Nanobody mutations against DNA polymerase III subunit gamma/tau

The target is DNA polymerase III subunit gamma/tau from a Chitinophagaceae bacterium, possibly just one domain of it.

Target sequence: MEENALKQAWAEYILRLKEEKNPAAQPFELALLRIRDENSFEAVTANNIEKQFIEQDRNKLFAYLQGKLQNRFLQFSVIVEEKAENRPVIETTMTSKEQFLKMAEEYPLVRELKERLRLDLDY

Starting nanobody, numbered sequentially along the chain: QVQLQESGGGLVQPGGSLRLSCAASGSISSFLYMGWYRQAPGKQRELVAAISSGGYTVYADSVKGRFTISRDNAKNTVYLQMNSLKPEDTAVYYCTAREYDSRPDYWGQGTQVTVSS

Predicted starting complex, target first:
Amino acid sequence: MEENALKQAWAEYILRLKEEKNPAAQPFELALLRIRDENSFEAVTANNIEKQFIEQDRNKLFAYLQGKLQNRFLQFSVIVEEKAENRPVIETTMTSKEQFLKMAEEYPLVRELKERLRLDLDY
Amino acid sequence: QVQLQESGGGLVQPGGSLRLSCAASGSISSFLYMGWYRQAPGKQRELVAAISSGGYTVYADSVKGRFTISRDNAKNTVYLQMNSLKPEDTAVYYCTAREYDSRPDYWGQGTQVTVSS
């Protein structure tokens, strides 16, 4: 499956949604497309809300893409890859241990030191 | 910086109803969508419902036909009407919102819903 052809068909579907004044167009704009093989790709979303918006339109999307790409063997899945910043925020207290663990997630060198030295932060 | 505040949780008998509210400190028309997740003790957080800025809604299969999500732009509030409540609906309910691009999602502190006889 050619990447530019997929991206173009996806963008055209988004334009159809906008022309129909369908408010679901924005979750499609946020999704990342990853080709897996000649007949399959993944739509990667940040969370289950975005996934559900795309999945709710799955049959129409699938029929459109099959026709546009001329690929009757087309398969796709919606994959959630949630980032750490999407977790519930607890603003009131962050201990020294929590601060260090957060640094370790953002800075690979700090994470490597934690693992190699087995730092005791009151585990 | 947008803050989300949930309210309306409580204790209710099976078959009862509750309405949850999520008030935003800013205009909710600037969000791509708002929604509700829930988490029961010892379980993973799960999607309940979401509503886009244009009013498009999604629901988890487990709540379809019983729960209704809605929004009031003038009050900057999203509602979750929960009818025909079951013990399985017992959880902490979290409000969430997404703005544009690389910004993190906003989350409320959660409101407890307990369905027990």

All structures and outcomes here come from computed predictions, not from measurements of binding.

1. What does S52W, in CDR2, do to the starting design? Predicted affinity falls. The nanobody's Ser52 rests against Phe53, on a target helix, whereas the tryptophan version cannot be placed confidently on the target. A large indole probably needs more room than this spot offers. The starting design remains the incumbent.

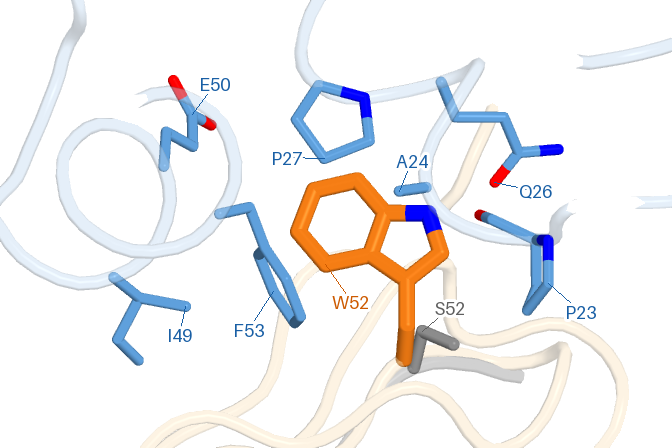
S52W is overlaid on the earlier pose near target Pro23 and Phe53, with the old side chain gray, the new one orange and target residues blue. Here and below, any dashes link polar atoms that lie close in one sampled model; the text counts only contacts that most of the models share.

2. How does S52K fare at the same position? Predicted binding is greatly reduced, and the candidate has no reliable pose. Lysine is more flexible than tryptophan, but it is still long, and its charge may be costly to bury beside target Phe53. The incumbent stays.

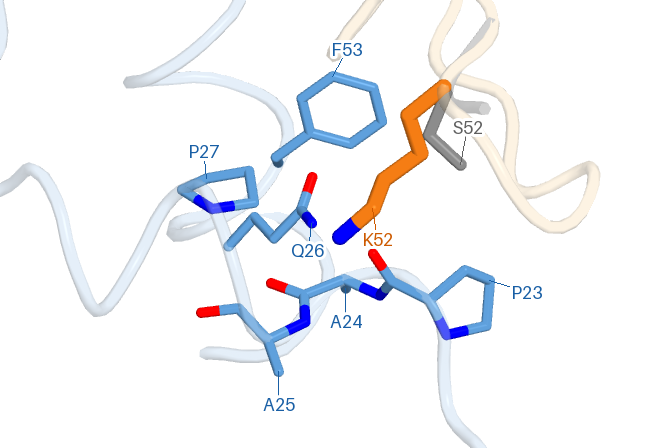
S52K is overlaid on the earlier pose near target Pro23, Gln26 and Phe53.

3. What follows from Y33V, in CDR1? Predicted affinity falls sharply. The incumbent's Tyr33 hydrogen-bonds to target Asn47 and Glu50 while packing against Ile49, Glu50 and Phe53. Valine has neither the hydroxyl nor the reach of the ring, which likely explains why no dependable complex emerges. Tyr33 is retained.

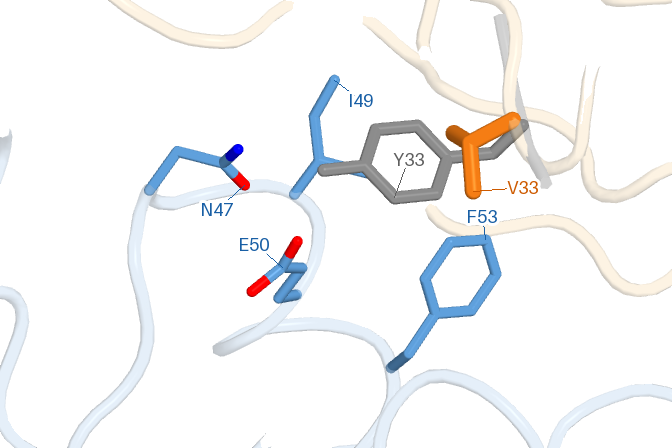
Y33V is overlaid on the earlier pose near target Asn47, Ile49, Glu50 and Phe53.

4. What happens when A50G and V58L are combined in CDR2? The pair brings a large drop in predicted affinity and is discarded. The nanobody's Ala50 lies against target Ile49 and Phe53, and its Val58 against Gln52, Phe53 and Gln56. Glycine removes a methyl group and leucine adds bulk, so either might disturb the fit, but the pose is too uncertain to show how.

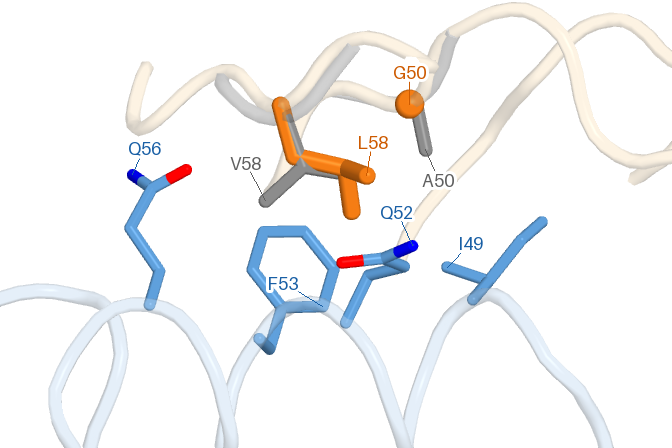
A50G and V58L are overlaid on the earlier pose near target Ile49, Gln52, Phe53 and Gln56.

5. How does the CDR2 pair A50D and T57M compare with the incumbent? Predicted binding is much reduced, with no trustworthy pose. Aspartate would put a charge against hydrophobic target Ile49 and Phe53. The nanobody's Thr57 bonds to target Gln56 through its backbone, which methionine could in principle also do. Aspartate is therefore the likelier cause, though it is not tested alone. Neither mutation is kept.

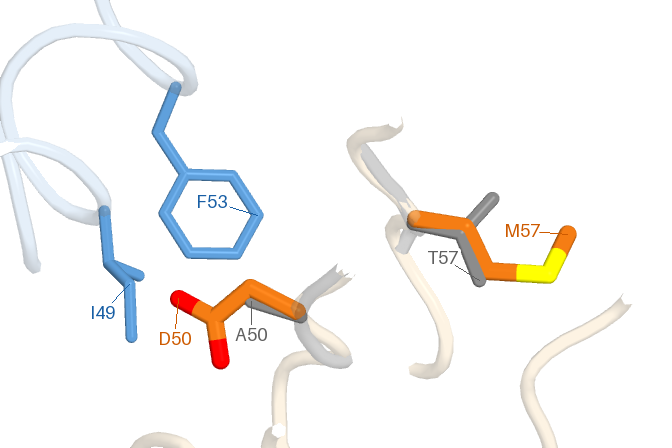
A50D and T57M are overlaid on the earlier pose near target Ile49 and Phe53.

6. What about I51H with V58L, both in CDR2? Predicted affinity falls steeply, leaving the incumbent in place. The nanobody's Ile51 only grazes target Phe53, but this position usually faces the nanobody's core, where histidine may fit poorly. Leucine may also crowd the target helix that Val58 touches. The candidate's placement is unresolved, and the two effects cannot be separated.

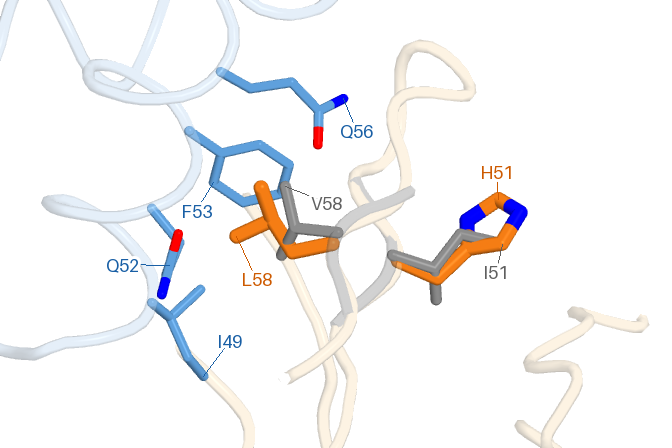
I51H and V58L are overlaid on the earlier pose near target Gln52, Phe53 and Gln56.

7. What comes of L32V, S52D and D105L, one mutation in each CDR? Predicted binding is strongly reduced, and all three are dropped. In the incumbent, Leu32 packs against target Gln26 and Leu30, Ser52 meets Phe53, and Asp105 hydrogen-bonds to Asn47. The candidate shortens the first side chain, charges the second and makes the third nonpolar. Any of these might explain its lack of a convincing pose.

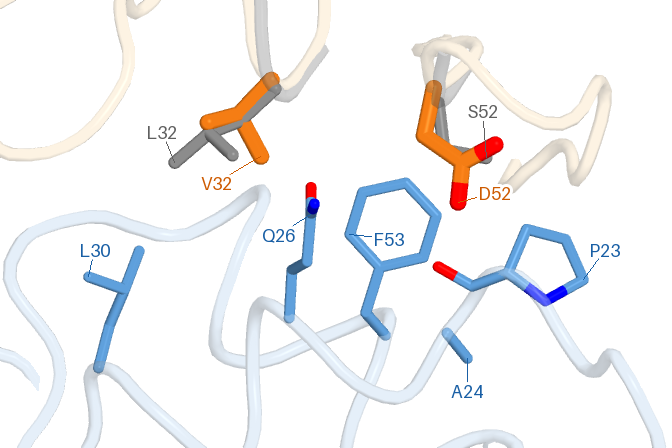
L32V and S52D are overlaid on the earlier pose near target Gln26, Leu30 and Phe53.

8. How does CDR3 respond to Y100R, D101N and S102T? Predicted affinity rises, and this candidate becomes the incumbent. Arg100 only brushes target Gln26, as Tyr100 did, and the other two positions make no lasting contact before or after. The contacts do not explain the gain. The loop's more positive charge or altered shape may contribute, but no single mutation can be credited.

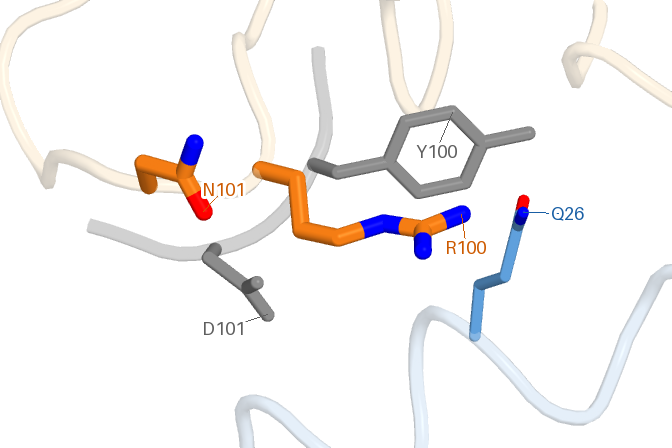
Y100R and D101N are shown with target Gln26.

9. What is the effect of A50S, in CDR2? Predicted affinity falls a long way, so alanine stays. In this incumbent, the methyl group of Ala50 sits against target Ile49. Serine adds just a hydroxyl, yet the complex can no longer be modelled with confidence. This suggests a tight, nonpolar site, consistent with candidates 4 and 5.

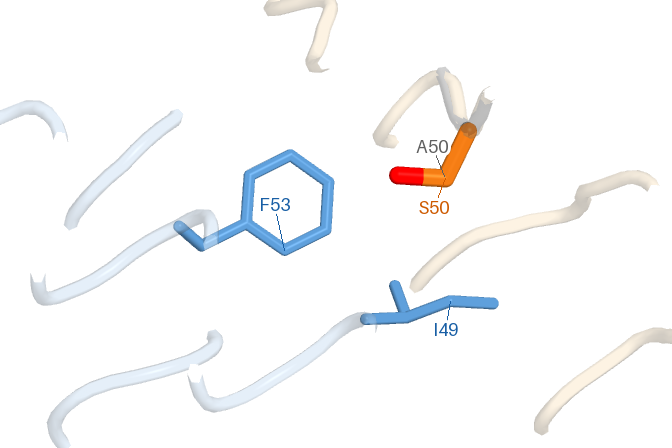
A50S is overlaid on the earlier pose near target Ile49 and Phe53.

10. What do Y33M, G54R and R98F do together across the three CDRs? Predicted binding is greatly reduced, and the incumbent holds. Methionine cannot reproduce Tyr33's hydrogen bonds to target Asn47 and Glu50, and phenylalanine cannot replace Arg98's salt bridge to Glu50. Arginine also adds bulk where Gly54 skims target Pro23. Losing both partners of Glu50 is a plausible cause, but there is no reliable pose to check.

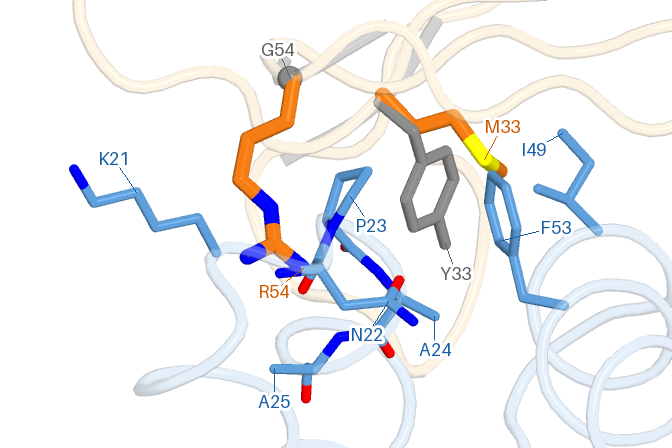
Y33M and G54R are overlaid on the earlier pose near target Pro23, Ile49 and Phe53.

11. How does S52N fare in CDR2? Predicted binding is improved, and Asn52 joins the incumbent. The pose shifts, and asparagine keeps serine's packing against target Phe53 while adding a hydrogen bond to the backbone of target Pro23. Its neutral amide seems long enough to reach that backbone without the bulk of tryptophan or the charge of lysine or aspartate.

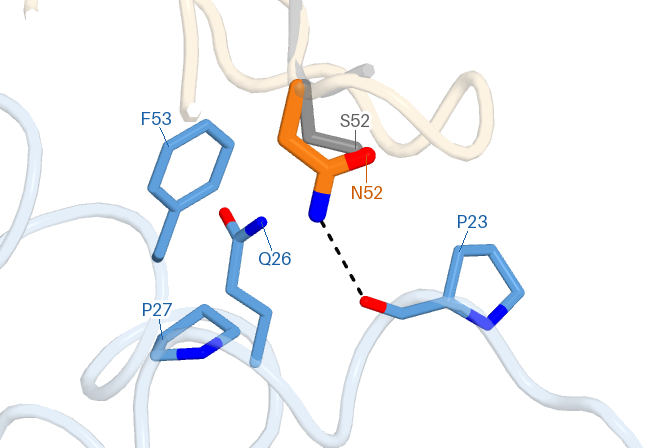
S52N is shown near target Pro23, Gln26 and Phe53, with the old binder overlaid on the new pose.

12. What results from G35L in CDR1 with A50R and V58T in CDR2? There is a large fall in predicted affinity, and none is carried forward. The nanobody's Gly35 barely reaches target Ile49 and its Ala50 packs against it, so leucine and arginine may overfill that space. Threonine puts a hydroxyl where Val58 meets target Gln52, Phe53 and Gln56. With the pose uncertain, the share of each is unknown.

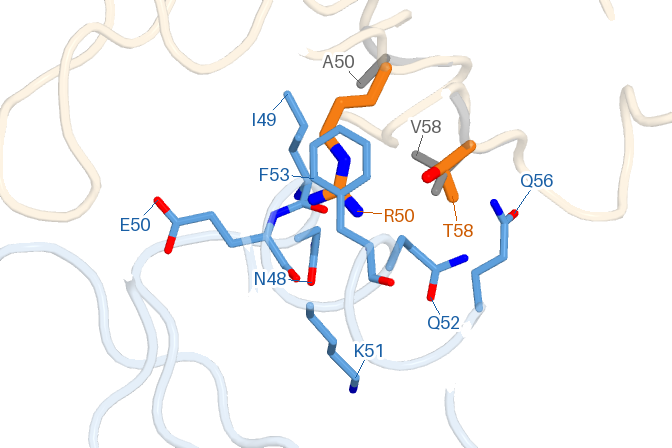
A50R and V58T are overlaid on the earlier pose near target Ile49, Gln52, Phe53 and Gln56.

13. How do N52F in CDR2 and R100M in CDR3 compare with the incumbent? Predicted affinity falls sharply, no credible pose is found, and both are discarded. Phenylalanine cannot make Asn52's hydrogen bond to target Pro23, and its ring may be too large beside Phe53. Arg100 has no persistent contact to lose. Candidate 1 makes position 52 the stronger suspect, without clearing the methionine.

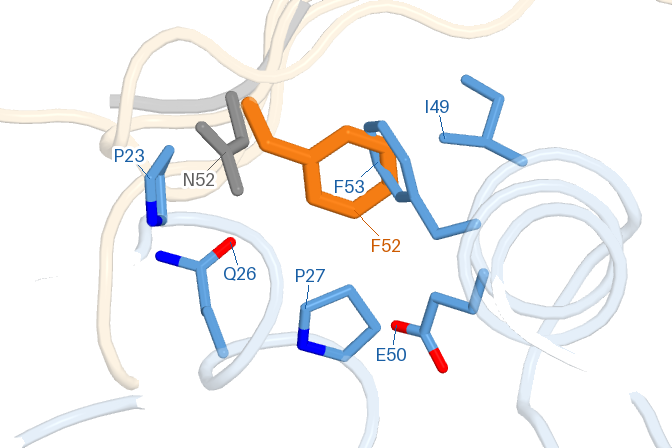
N52F is overlaid on the earlier pose near target Pro23, Gln26 and Phe53.

14. What happens with L32Y in CDR1 plus Y56L and T57A in CDR2? Predicted binding is reduced, so the incumbent stands. Tyr32 still packs against target Gln26 and Leu30 but lacks Leu32's backbone hydrogen bond to Gln26. Leu56 retains contact with target Ala24 and Phe53, giving up Tyr56's packing on Pro23, Pro27 and Gln56 and its hydrogen bond to the Phe53 backbone. Ala57 loses Thr57's backbone bond to target Gln56. These losses probably add up, though none is isolated.

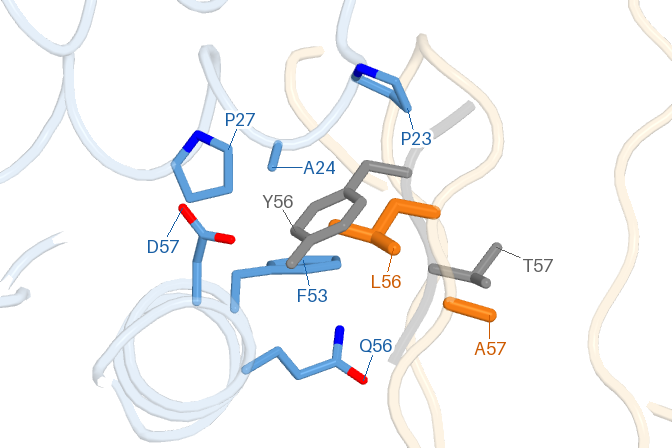
Y56L and T57A are shown with target Pro23, Ala24, Pro27, Phe53 and Gln56.

15. What does R100W do in CDR3? Predicted affinity falls markedly, and Arg100 stays. Tryptophan packs against target Gln26, where arginine has no steady contact, but the pose shifts. The nanobody's Tyr33 leaves target Phe53, its Asn52 loses the bond to Pro23, and its Tyr56 trades Ala24 for Asn22. The new contact appears to come at the expense of more valuable ones.

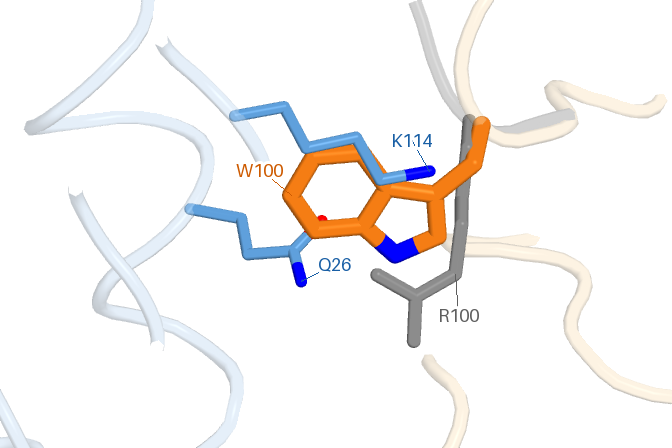
R100W is shown with target Gln26 and Lys114, with the old binder overlaid on the new pose.

16. What is the effect of R98D, also in CDR3? Predicted binding is heavily reduced, and Arg98 is kept. Aspartate hydrogen-bonds to target Asn47, but the salt bridge to target Glu50 gives way to two negative charges close together. In the shifted pose, Tyr33 loses both its hydrogen bonds and Asn52 its bond to target Pro23. New packing of Tyr33 on target Pro27 and Arg100 on target Leu30 apparently cannot compensate.

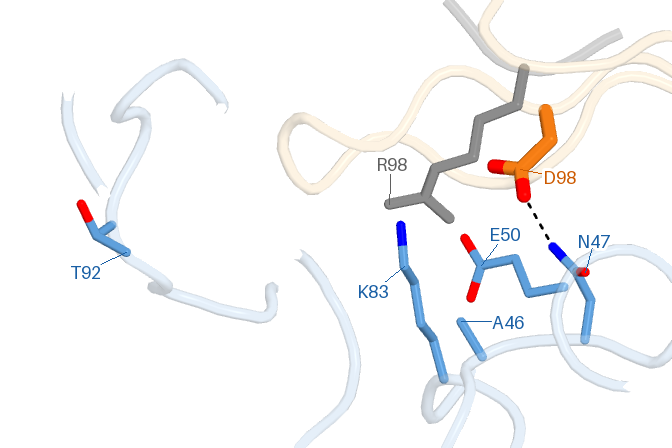
R98D is shown with target Asn47 and Glu50.

17. How does T57I in CDR2 fare alongside D105S in CDR3? Predicted affinity rises, and both mutations enter the incumbent. Ile57 preserves threonine's backbone hydrogen bond to target Gln56. Asp105 by now makes only glancing contact with target Asn47, whereas Ser105, in a shifted pose, hydrogen-bonds to target Glu85. A neutral hydroxyl should suit that glutamate better than another carboxylate would, but the gain belongs to the pair.

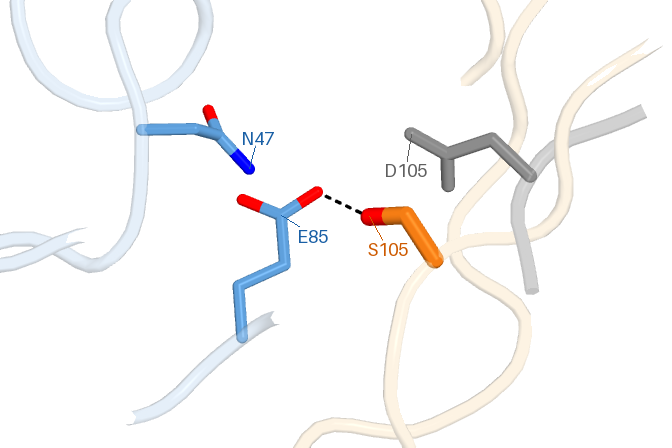
D105S is shown with target Asn47 and Glu85.

18. What follows from R103F, in CDR3? Predicted binding is reduced, and Arg103 remains. Neither side chain contacts the target consistently, although the nanobody's Asn52 stops packing against target Gln26. The cause seems indirect, perhaps involving loop shape or lost positive charge, and the contacts do not settle it.

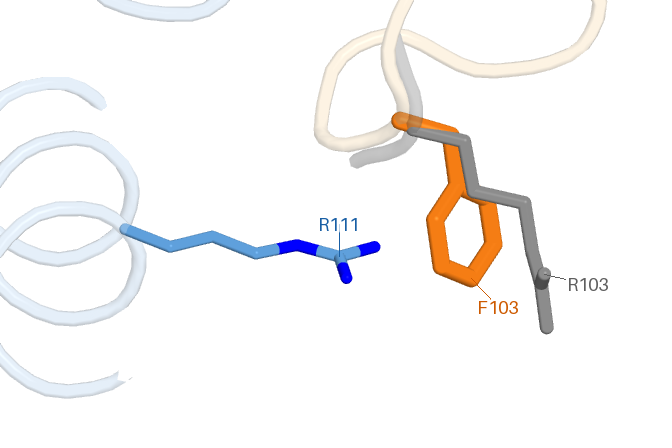
R103F is shown with target Arg111, with the old binder overlaid on the new pose.

Candidate 17 is the best design overall, carrying S52N, T57I, Y100R, D101N, S102T and D105S. Its interface is modelled with confidence, and its predicted binding is greatly improved over the start.

Final sequence: QVQLQESGGGLVQPGGSLRLSCAASGSISSFLYMGWYRQAPGKQRELVAAINSGGYIVYADSVKGRFTISRDNAKNTVYLQMNSLKPEDTAVYYCTARERNTRPSYWGQGTQVTVSS

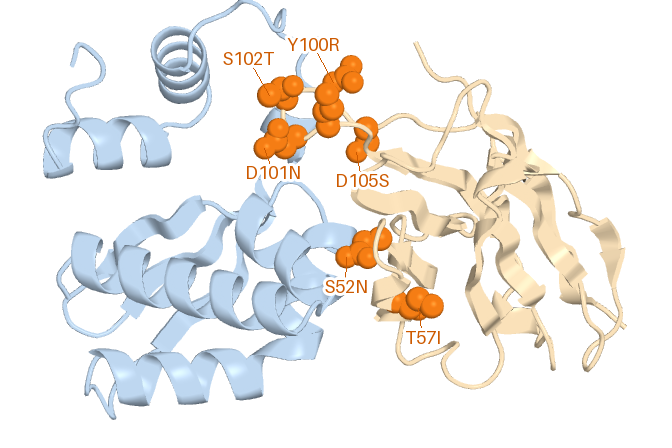
The final complex has the target in pale blue, the binder in pale orange and the side chains that differ from the start as orange spheres.

The predictions favor a binder that fits closely around target Ile49 and Phe53 and supplies polar partners nearby. Nanobody position 33 suits tyrosine, which covers both residues and hydrogen-bonds to target Asn47 and Glu50. Position 98 suits a positive arginine opposite Glu50. Position 50 suits a small, nonpolar alanine, and position 52 a compact, neutral asparagine that reaches the backbone of target Pro23.

Around these, the nanobody's Leu32 and Ser53 engage target Gln26, Tyr56 spans the Pro23 and Phe53 helices, Val58 packs along the latter, and framework Tyr37 and Leu47 flank target Ile49. The backbone at position 57 holds target Gln56, and Ser105 offers a hydroxyl to target Glu85. These preferences are less certain, since none is tested by a lone mutation.

The predictions disfavor bulk or charge at position 52, polarity at 50, loss of the tyrosine at 33, and negative charge facing target Glu50. They also disfavor tryptophan at 100 and phenylalanine at 103, where added aromatic surface comes with the loss of contacts elsewhere.